# A Nanobody at the Surface of Peptidyl-tRNA Hydrolase

The surface covered by this nanobody lies on a peptidyl-tRNA hydrolase from Bacillales. It takes in parts of two helices, a short strand and neighboring loops, mixing charged side chains with nonpolar patches.

Target: MDIKQYLLVNKEVELSPGKLAVQTAHTAARFERAVAKGIYPPLFSTDSYEAWVSGEEKKIAVRASQKQMEKLEAEGWICVRDNGHTEVEAGTLTVVISPPLSPEELPGWLKRLQLYK

Starting nanobody: EVQLLESGGGLVQPGGSLRLSCAASGRTDSTHIMGWFRQAPGKGREFVATIRWSDGTTYYGDSVKGRFTISRDNSKNTAYLQMNSLRAEDTAVYYCAAFVLKRLPGGEYDAEYYWGQGTQVTVSS

A model of the two together, with the target as the first chain:
Amino acid sequence: MDIKQYLLVNKEVELSPGKLAVQTAHTAARFERAVAKGIYPPLFSTDSYEAWVSGEEKKIAVRASQKQMEKLEAEGWICVRDNGHTEVEAGTLTVVISPPLSPEELPGWLKRLQLYK
Amino acid sequence: EVQLLESGGGLVQPGGSLRLSCAASGRTDSTHIMGWFRQAPGKGREFVATIRWSDGTTYYGDSVKGRFTISRDNSKNTAYLQMNSLRAEDTAVYYCAAFVLKRLPGGEYDAEYYWGQGTQVTVSS
Repeated sequence: MDIKQYLLVNKEVELSPGKLAVQTAHTAARFERAVAKGIYPPLFSTDSYEAWVSGEEKKIAVRASQKQMEKLEAEGWICVRDNGHTEVEAGTLTVVISPPLSPEELPGWLKRLQLYK
Repeated sequence: EVQLLESGGGLVQPGGSLRLSCAASGRTDSTHIMGWFRQAPGKGREFVATIRWSDGTTYYGDSVKGRFTISRDNSKNTAYLQMNSLRAEDTAVYYCAAFVLKRLPGGEYDAEYYWGQGTQVTVSS
């Protein structure tokens, strides 16, 4: 079963490799803490999560626009913001993370996003 | 901490209306987004409607767009969900959510998600 967790990286924000690594780590950790507390983000399926955890826990990084990431934040997707790239008090969205998704669960818009690099 | 006081909900016939309210208290000065989600067992919470606190921008799930309206009163830290033209498939537990931004020591922001206890909405003939 080809189940992957998607990391949506803001294509409008320039992140050094080290910053990107830290931001993705923060976001993944937040996802796992939410699941551990029974707080399930949109599209979450217990069956897919358990299959993914029992397997290779594959992740894939894709590029997303600021506007799309703000919409996902407003829809309850798990995310991280970083103050170093904006004058806005709330900071700039850097990474949004999906739950692990099977091919059947993958939204078409997400499937069409470009791979990061 | 943020505490959410929910009101509204109940039993209504198809085609009817209900109004949900959610008042946030505690450390609410950094409230970013408030709104409602509804949940089936073992699934993620289905997005219903949210409102961005800074500018009033609204977001709606496809299944409720045109029938539900979210609004806010900033002076009371309260969001309202007007649910019109209710259908049997709107039956669910509705959870109020508040997304509050917390500044971390390293300059990152962590969104702290606070959830209400849930309010049953039942649409039945």

Residues are numbered sequentially along each chain, not by an antibody scheme. All structures and binding outcomes here come from computer prediction rather than measurement. Each trial makes replacements in the template, the best design so far.

## Trial 1: H32R, F99Q, G107E and A111L

In the binder's CDR1, His32 hydrogen-bonds to the target's Glu73. In CDR3, Phe99 and Gly107 graze target Glu73 and Asn83, respectively, and Ala111 makes a backbone hydrogen bond to target Arg30.

If these replacements are made, the binder is predicted to bind worse, so the template stays. Arg32 forms a salt bridge with Glu73 but also approaches the target's positive Arg81. Gln99 meets Glu73 and Glu107 bonds to Asn83, while Leu111 reaches target Cys79 but loses the Arg30 bond. That loss or the charge repulsion may outweigh the gains.

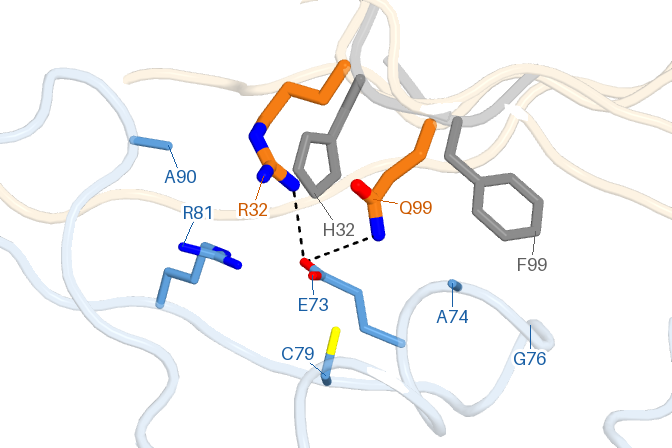
H32R and F99Q near target Glu73 and Arg81, with old side chains gray, new ones orange and target residues blue. Throughout, dashed lines are the polar contacts of just the one model drawn; the discussion ignores those that don't recur across predictions.

## Trial 2: T50R

Thr50, in CDR2, hydrogen-bonds to the backbone of the target's Ala74, near the end of a helix.

The variant's predicted affinity sinks far below the template's, and it is discarded. No reliable bound arrangement emerges, perhaps because a long, charged side chain cannot fit so close to the helix.

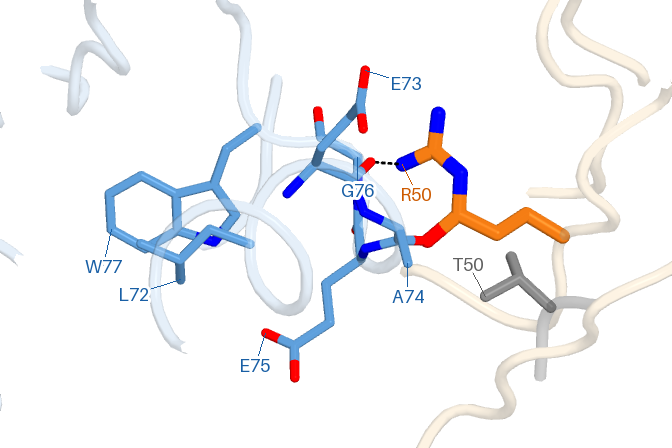
T50R beside target Glu73, Ala74 and Glu75.

## Trial 3: R52F, G107Q, Y109W and A111P

Arg52 of CDR2 brushes target Glu70, Gly107 grazes Asn83, and Ala111 bonds to Arg30. Tyr109 pairs backbone to backbone with target Arg81, lies against Arg81, Asn83 and the Glu89–Gly91 loop, and bonds to Glu89's backbone.

According to the prediction, this variant binds worse, and the template stands. Phe52 meets target Ala74, Gln107 pairs with Asn83's backbone, and Pro111 keeps the Arg30 bond while adding Cys79. Trp109 retains Arg81 and Asn83 but loses the loop. No single replacement can be blamed.

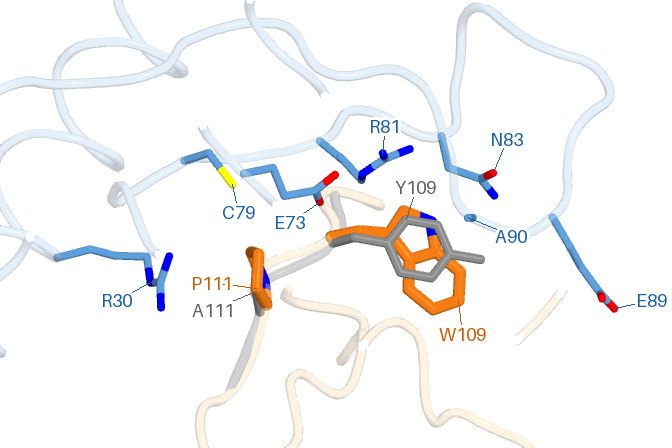
Y109W and A111P with target Arg30, Cys79, Arg81 and Glu89.

## Trial 4: Y109F

This replacement removes only the hydroxyl of Tyr109, whose contacts extend from target Arg81 to the Glu89 loop.

Y109F probably leaves predicted binding just as tight, and tyrosine stays. Phe109 gives up Glu89 and Ala90 but preserves the backbone pairing with Arg81, suggesting that the hydroxyl contributes little.

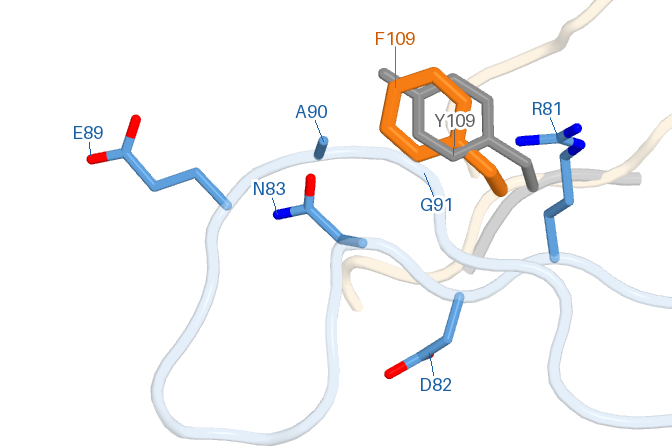
Y109F among target Arg81, Asn83, Glu89 and Gly91.

## Trial 5: F99Y and L101M

Phe99 only skims target Glu73, while Leu101, also in CDR3, rests against target Arg81 and Ala90.

In the model, this variant is as good a binder as the template, which is retained. Tyr99 gains a hydrogen bond to Glu73 as the binder's His32 loses its own, and Met101 keeps only Arg81. The new bond may merely substitute for the old.

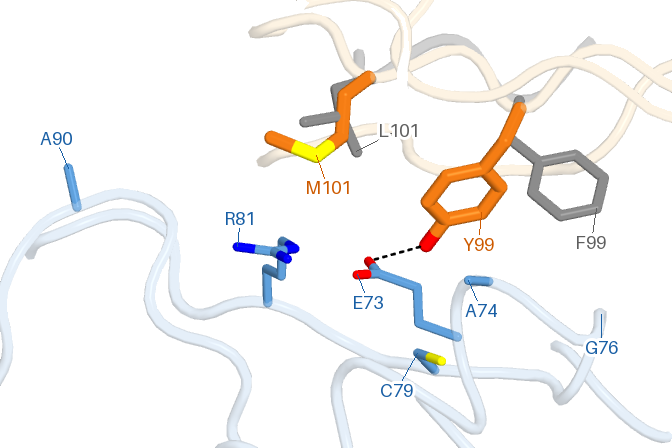
F99Y and L101M with target Glu73, Arg81 and Ala90.

## Trial 6: T50G, F99W, Y109K and Y113K

Thr50 bonds to target Ala74, Phe99 grazes Glu73, and Tyr109 spans Arg81 and the Glu89 loop. Tyr113, in CDR3, has no stable partner.

The changes seem to do nothing to predicted binding and are not adopted. The binder shifts: Gly50 lets go, Trp99 and Lys113 engage target Gly76, and Lys109 keeps the bonds to Arg81 and Glu89. Framework residue Phe47 gains a contact while Phe37 and Trp115 lose some, so gains and losses plausibly cancel.

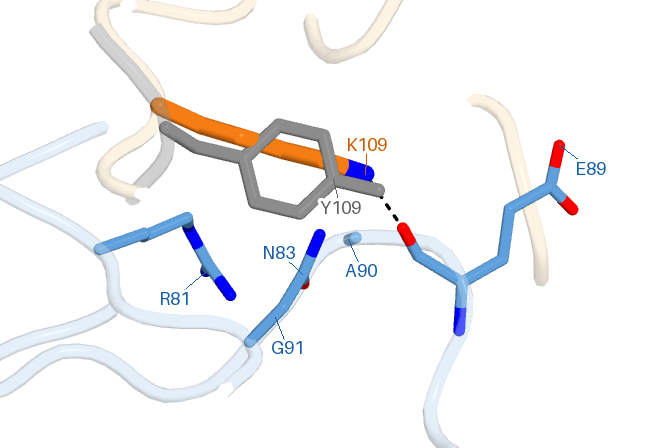
Y109K with target Arg81, Asn83 and Glu89.

## Trial 7: Y59L, E108Y, Y109F and D110Q

Tyr59 of CDR2 covers target Lys71 and Ala74. In CDR3, Glu108 lightly touches target Gln23, His26, Arg81 and Asp82, Tyr109 pairs with Arg81, and Asp110 forms a salt bridge with Arg30.

With these replacements, the binder is expected to bind far worse, and the template stays. The model cannot place the variant with confidence. Since Y109F alone is neutral, suspicion falls on the others, particularly the loss of Tyr59's ring or Asp110's charge.

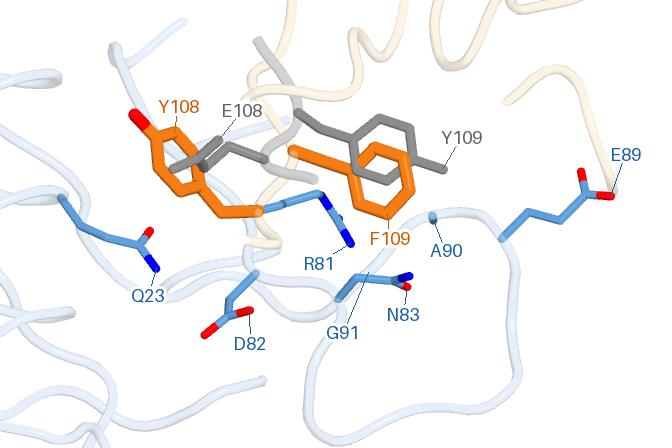
Y109F and E108Y near target Gln23, Arg81, Asp82 and Glu89.

## Trial 8: I33D, E108F, A111N and Y113F

Ile33 of CDR1 sits against target Glu73 and Ala74. Glu108 has only glancing contacts around Gln23, Ala111 bonds to Arg30, and Tyr113 has no steady partner.

The variant's predicted affinity rises above the template's, making it the new template. Phe108 settles against target Val22, Gln23 and Val80, a largely nonpolar patch suited to an aromatic ring. Asn111 adds hydrogen bonds to Arg30 and the backbone of Trp77 and Cys79, and lies against Cys79. Phe113 meets Gly76. Asp33 brings like charge near Glu73, although the binder's Arg52 now forms a salt bridge with that glutamate. The individual contributions are not separated here.

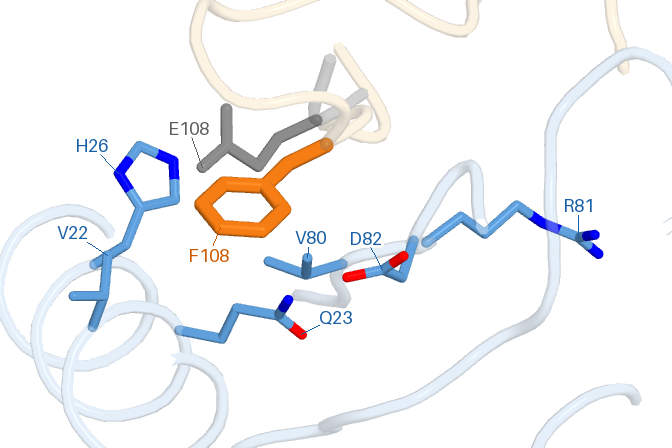
E108F with target Val22, Gln23, His26 and Val80.

## Trial 9: D33L

The newly introduced Asp33 lies close to the target's Glu73, and both are negative.

The prediction has D33L binding better, and it becomes the template. Leu33 restores nonpolar contact with Glu73 and Ala74. Relief of repulsion and a closer fit apparently outweigh the loss of Arg52's salt bridge.

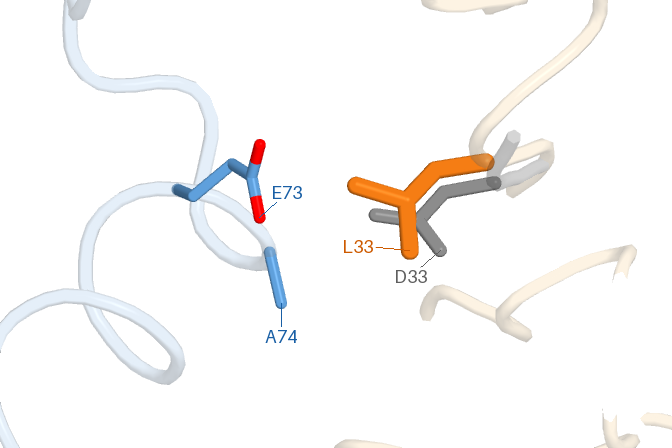
D33L against target Glu73 and Ala74.

## Trial 10: N111S

Asn111 lies against target Cys79 and hydrogen-bonds to Arg30, Trp77 and Cys79.

N111S probably leaves the modelled binder holding far less tightly, so asparagine stays. Ser111 scarcely reaches Arg30 and Cys79. Although polar, it seems too short to occupy the space between helix and strand.

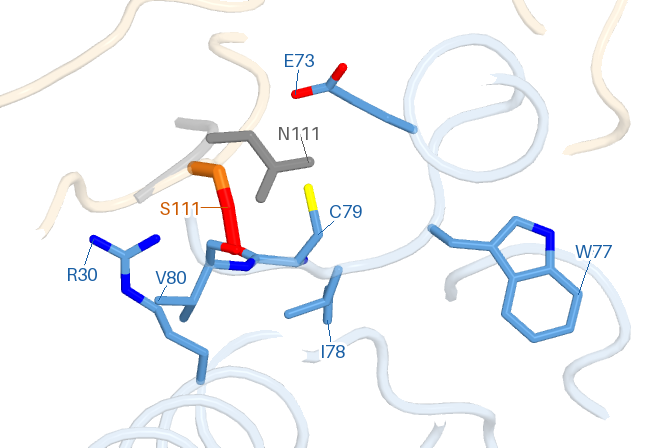
N111S with target Arg30, Trp77 and Cys79.

## Trial 11: R52K and Y109R

Arg52 brushes target Glu70, while Tyr109 pairs with Arg81 and leans on Asn83.

This variant is computed to be as good a binder as the template, which remains. Lys52 has no lasting contact. Arg109 keeps the pairing and bonds to target Asn83 and the backbone of Thr86, Glu87 and Glu89. These additions bring no net gain, perhaps because exposed polar groups are already well satisfied by water.

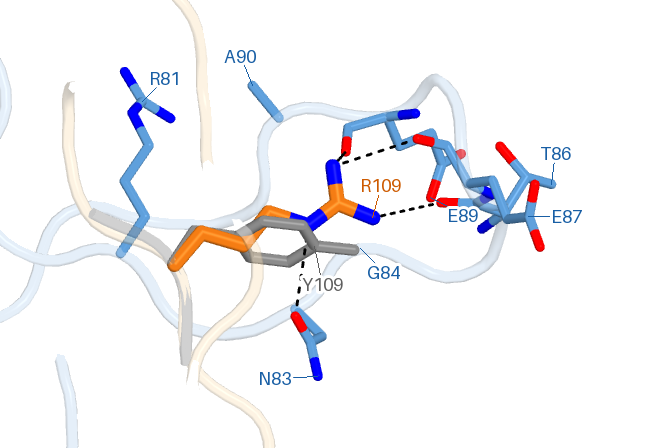
Y109R with target Arg81, Asn83, Thr86, Glu87 and Glu89.

## Trial 12: G107Q and N111A

Gly107 now pairs with the backbone of target Asn83, and Asn111 links Arg30, Trp77 and Cys79.

The changes seem to hurt predicted binding and are dropped. Gln107 preserves its pairing, whereas Ala111 keeps only the backbone bond to Arg30. The shortened side chain at 111 is the likelier cause.

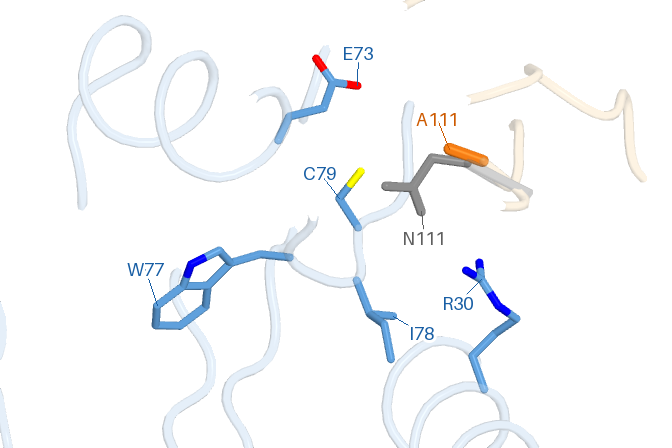
N111A near target Arg30, Trp77 and Cys79.

## Trial 13: Y59Q

Tyr59 lies across the target helix at Lys71 and Ala74.

If Y59Q is made, the binder is predicted to bind far worse, so tyrosine stays. Gln59 retains Ala74 but loses Lys71. A broad ring probably covers the lysine's hydrocarbon stem in a way that a flexible amide cannot.

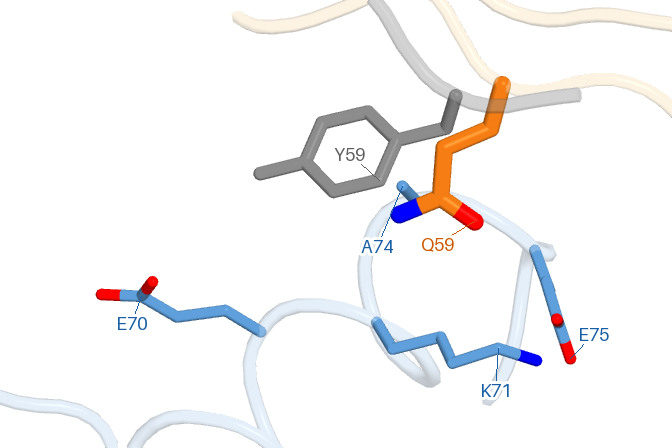
Y59Q beside target Lys71 and Ala74.

## Trial 14: T50Y and D110N

Thr50 bonds to target Ala74's backbone. Asp110 hydrogen-bonds to target His26 and forms the salt bridge with Arg30.

The variant's computed affinity falls far below the template's, and it is set aside. No dependable complex is obtained. Tyrosine may crowd position 50, as arginine seemed to, and asparagine removes the charge facing Arg30. Either could be responsible.

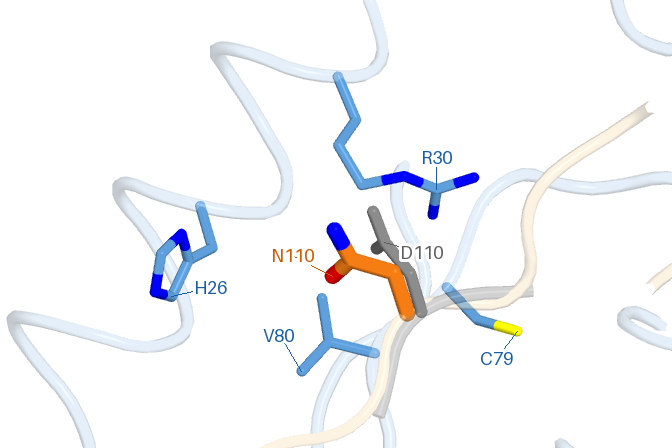
D110N with target His26 and Arg30.

## Trial 15: G107Y

Gly107 holds the target's Asn83 through backbone atoms.

According to the prediction, G107Y binds no differently, and glycine stays. Tyr107 makes the same backbone bond and its ring finds no partner, which suggests that the side chain matters little here.

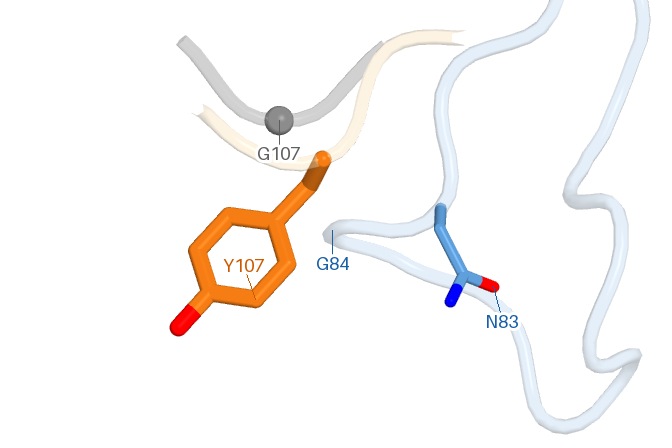
G107Y beside target Asn83 and Gly84.

## Trial 16: N111A

Asn111, the link to target Arg30, Trp77 and Cys79, is now replaced by alanine alone.

N111A probably leaves predicted binding far weaker, and the template holds. Like serine, Ala111 only grazes Arg30 and Cys79, again suggesting an underfilled site. The contacts do not clearly explain why the loss is milder alongside G107Q.

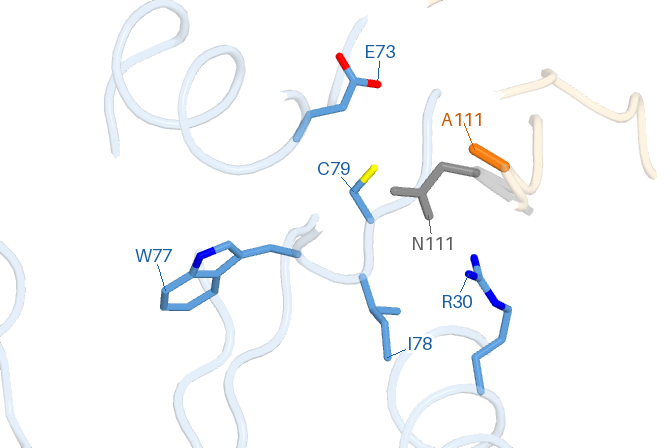
N111A with target Arg30, Trp77, Ile78 and Cys79.

## Trial 17: T31I and N111V

Thr31, in CDR1, has no steady contact with the target, while Asn111 bonds to Arg30, Trp77 and Cys79.

In the model, this variant is a better binder and becomes the template. Ile31 also lacks a partner. Val111 gives up asparagine's extra hydrogen bonds, keeps the backbone bond to Arg30, and nestles against Cys79 and Arg81. The binder's His32 gains a bond to Arg81. A snug fit at 111 may matter more than polarity, though an indirect effect of Ile31 cannot be excluded.

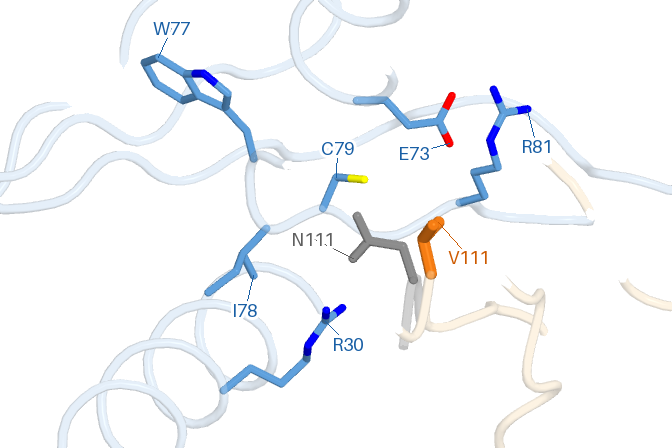
N111V with target Arg30, Cys79 and Arg81.

## The resulting design

The best design carries T31I, I33L, E108F, A111V and Y113F relative to the start. It is predicted to bind far better, with a confidently modelled interface.

Final sequence: EVQLLESGGGLVQPGGSLRLSCAASGRTDSIHLMGWFRQAPGKGREFVATIRWSDGTTYYGDSVKGRFTISRDNSKNTAYLQMNSLRAEDTAVYYCAAFVLKRLPGGFYDVEFYWGQGTQVTVSS

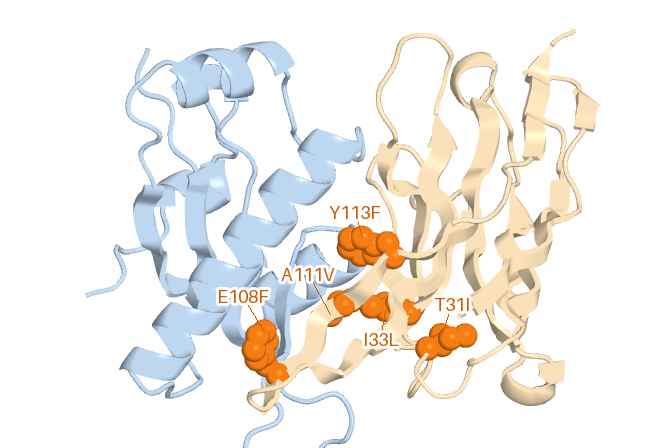
The final complex, with the target pale blue, the binder pale orange and side chains that differ from the start as orange spheres.

## What this target wants

Along the target's strand and adjoining helix, the predictions favor a close-fitting CDR3. Binder position 111 does best with valine or asparagine against Cys79. Serine and alanine appear too small, while leucine and proline occur only in combinations with weaker predicted binding. Phe108 against Val22 and Val80 and Asp110 facing His26 and Arg30 are worth keeping, although neither is tested alone. Positions 107 and 109 supply backbone bonds to Asn83 and Arg81 and tolerate varied side chains.

On the helix bearing target Lys71 and Ala74, the predictions favor tyrosine at binder position 59, nonpolar leucine at 33 and a small residue such as threonine at 50. They argue against bulk at 50, losing the ring at 59, and placing a negative charge at 33 beside the target's Glu73.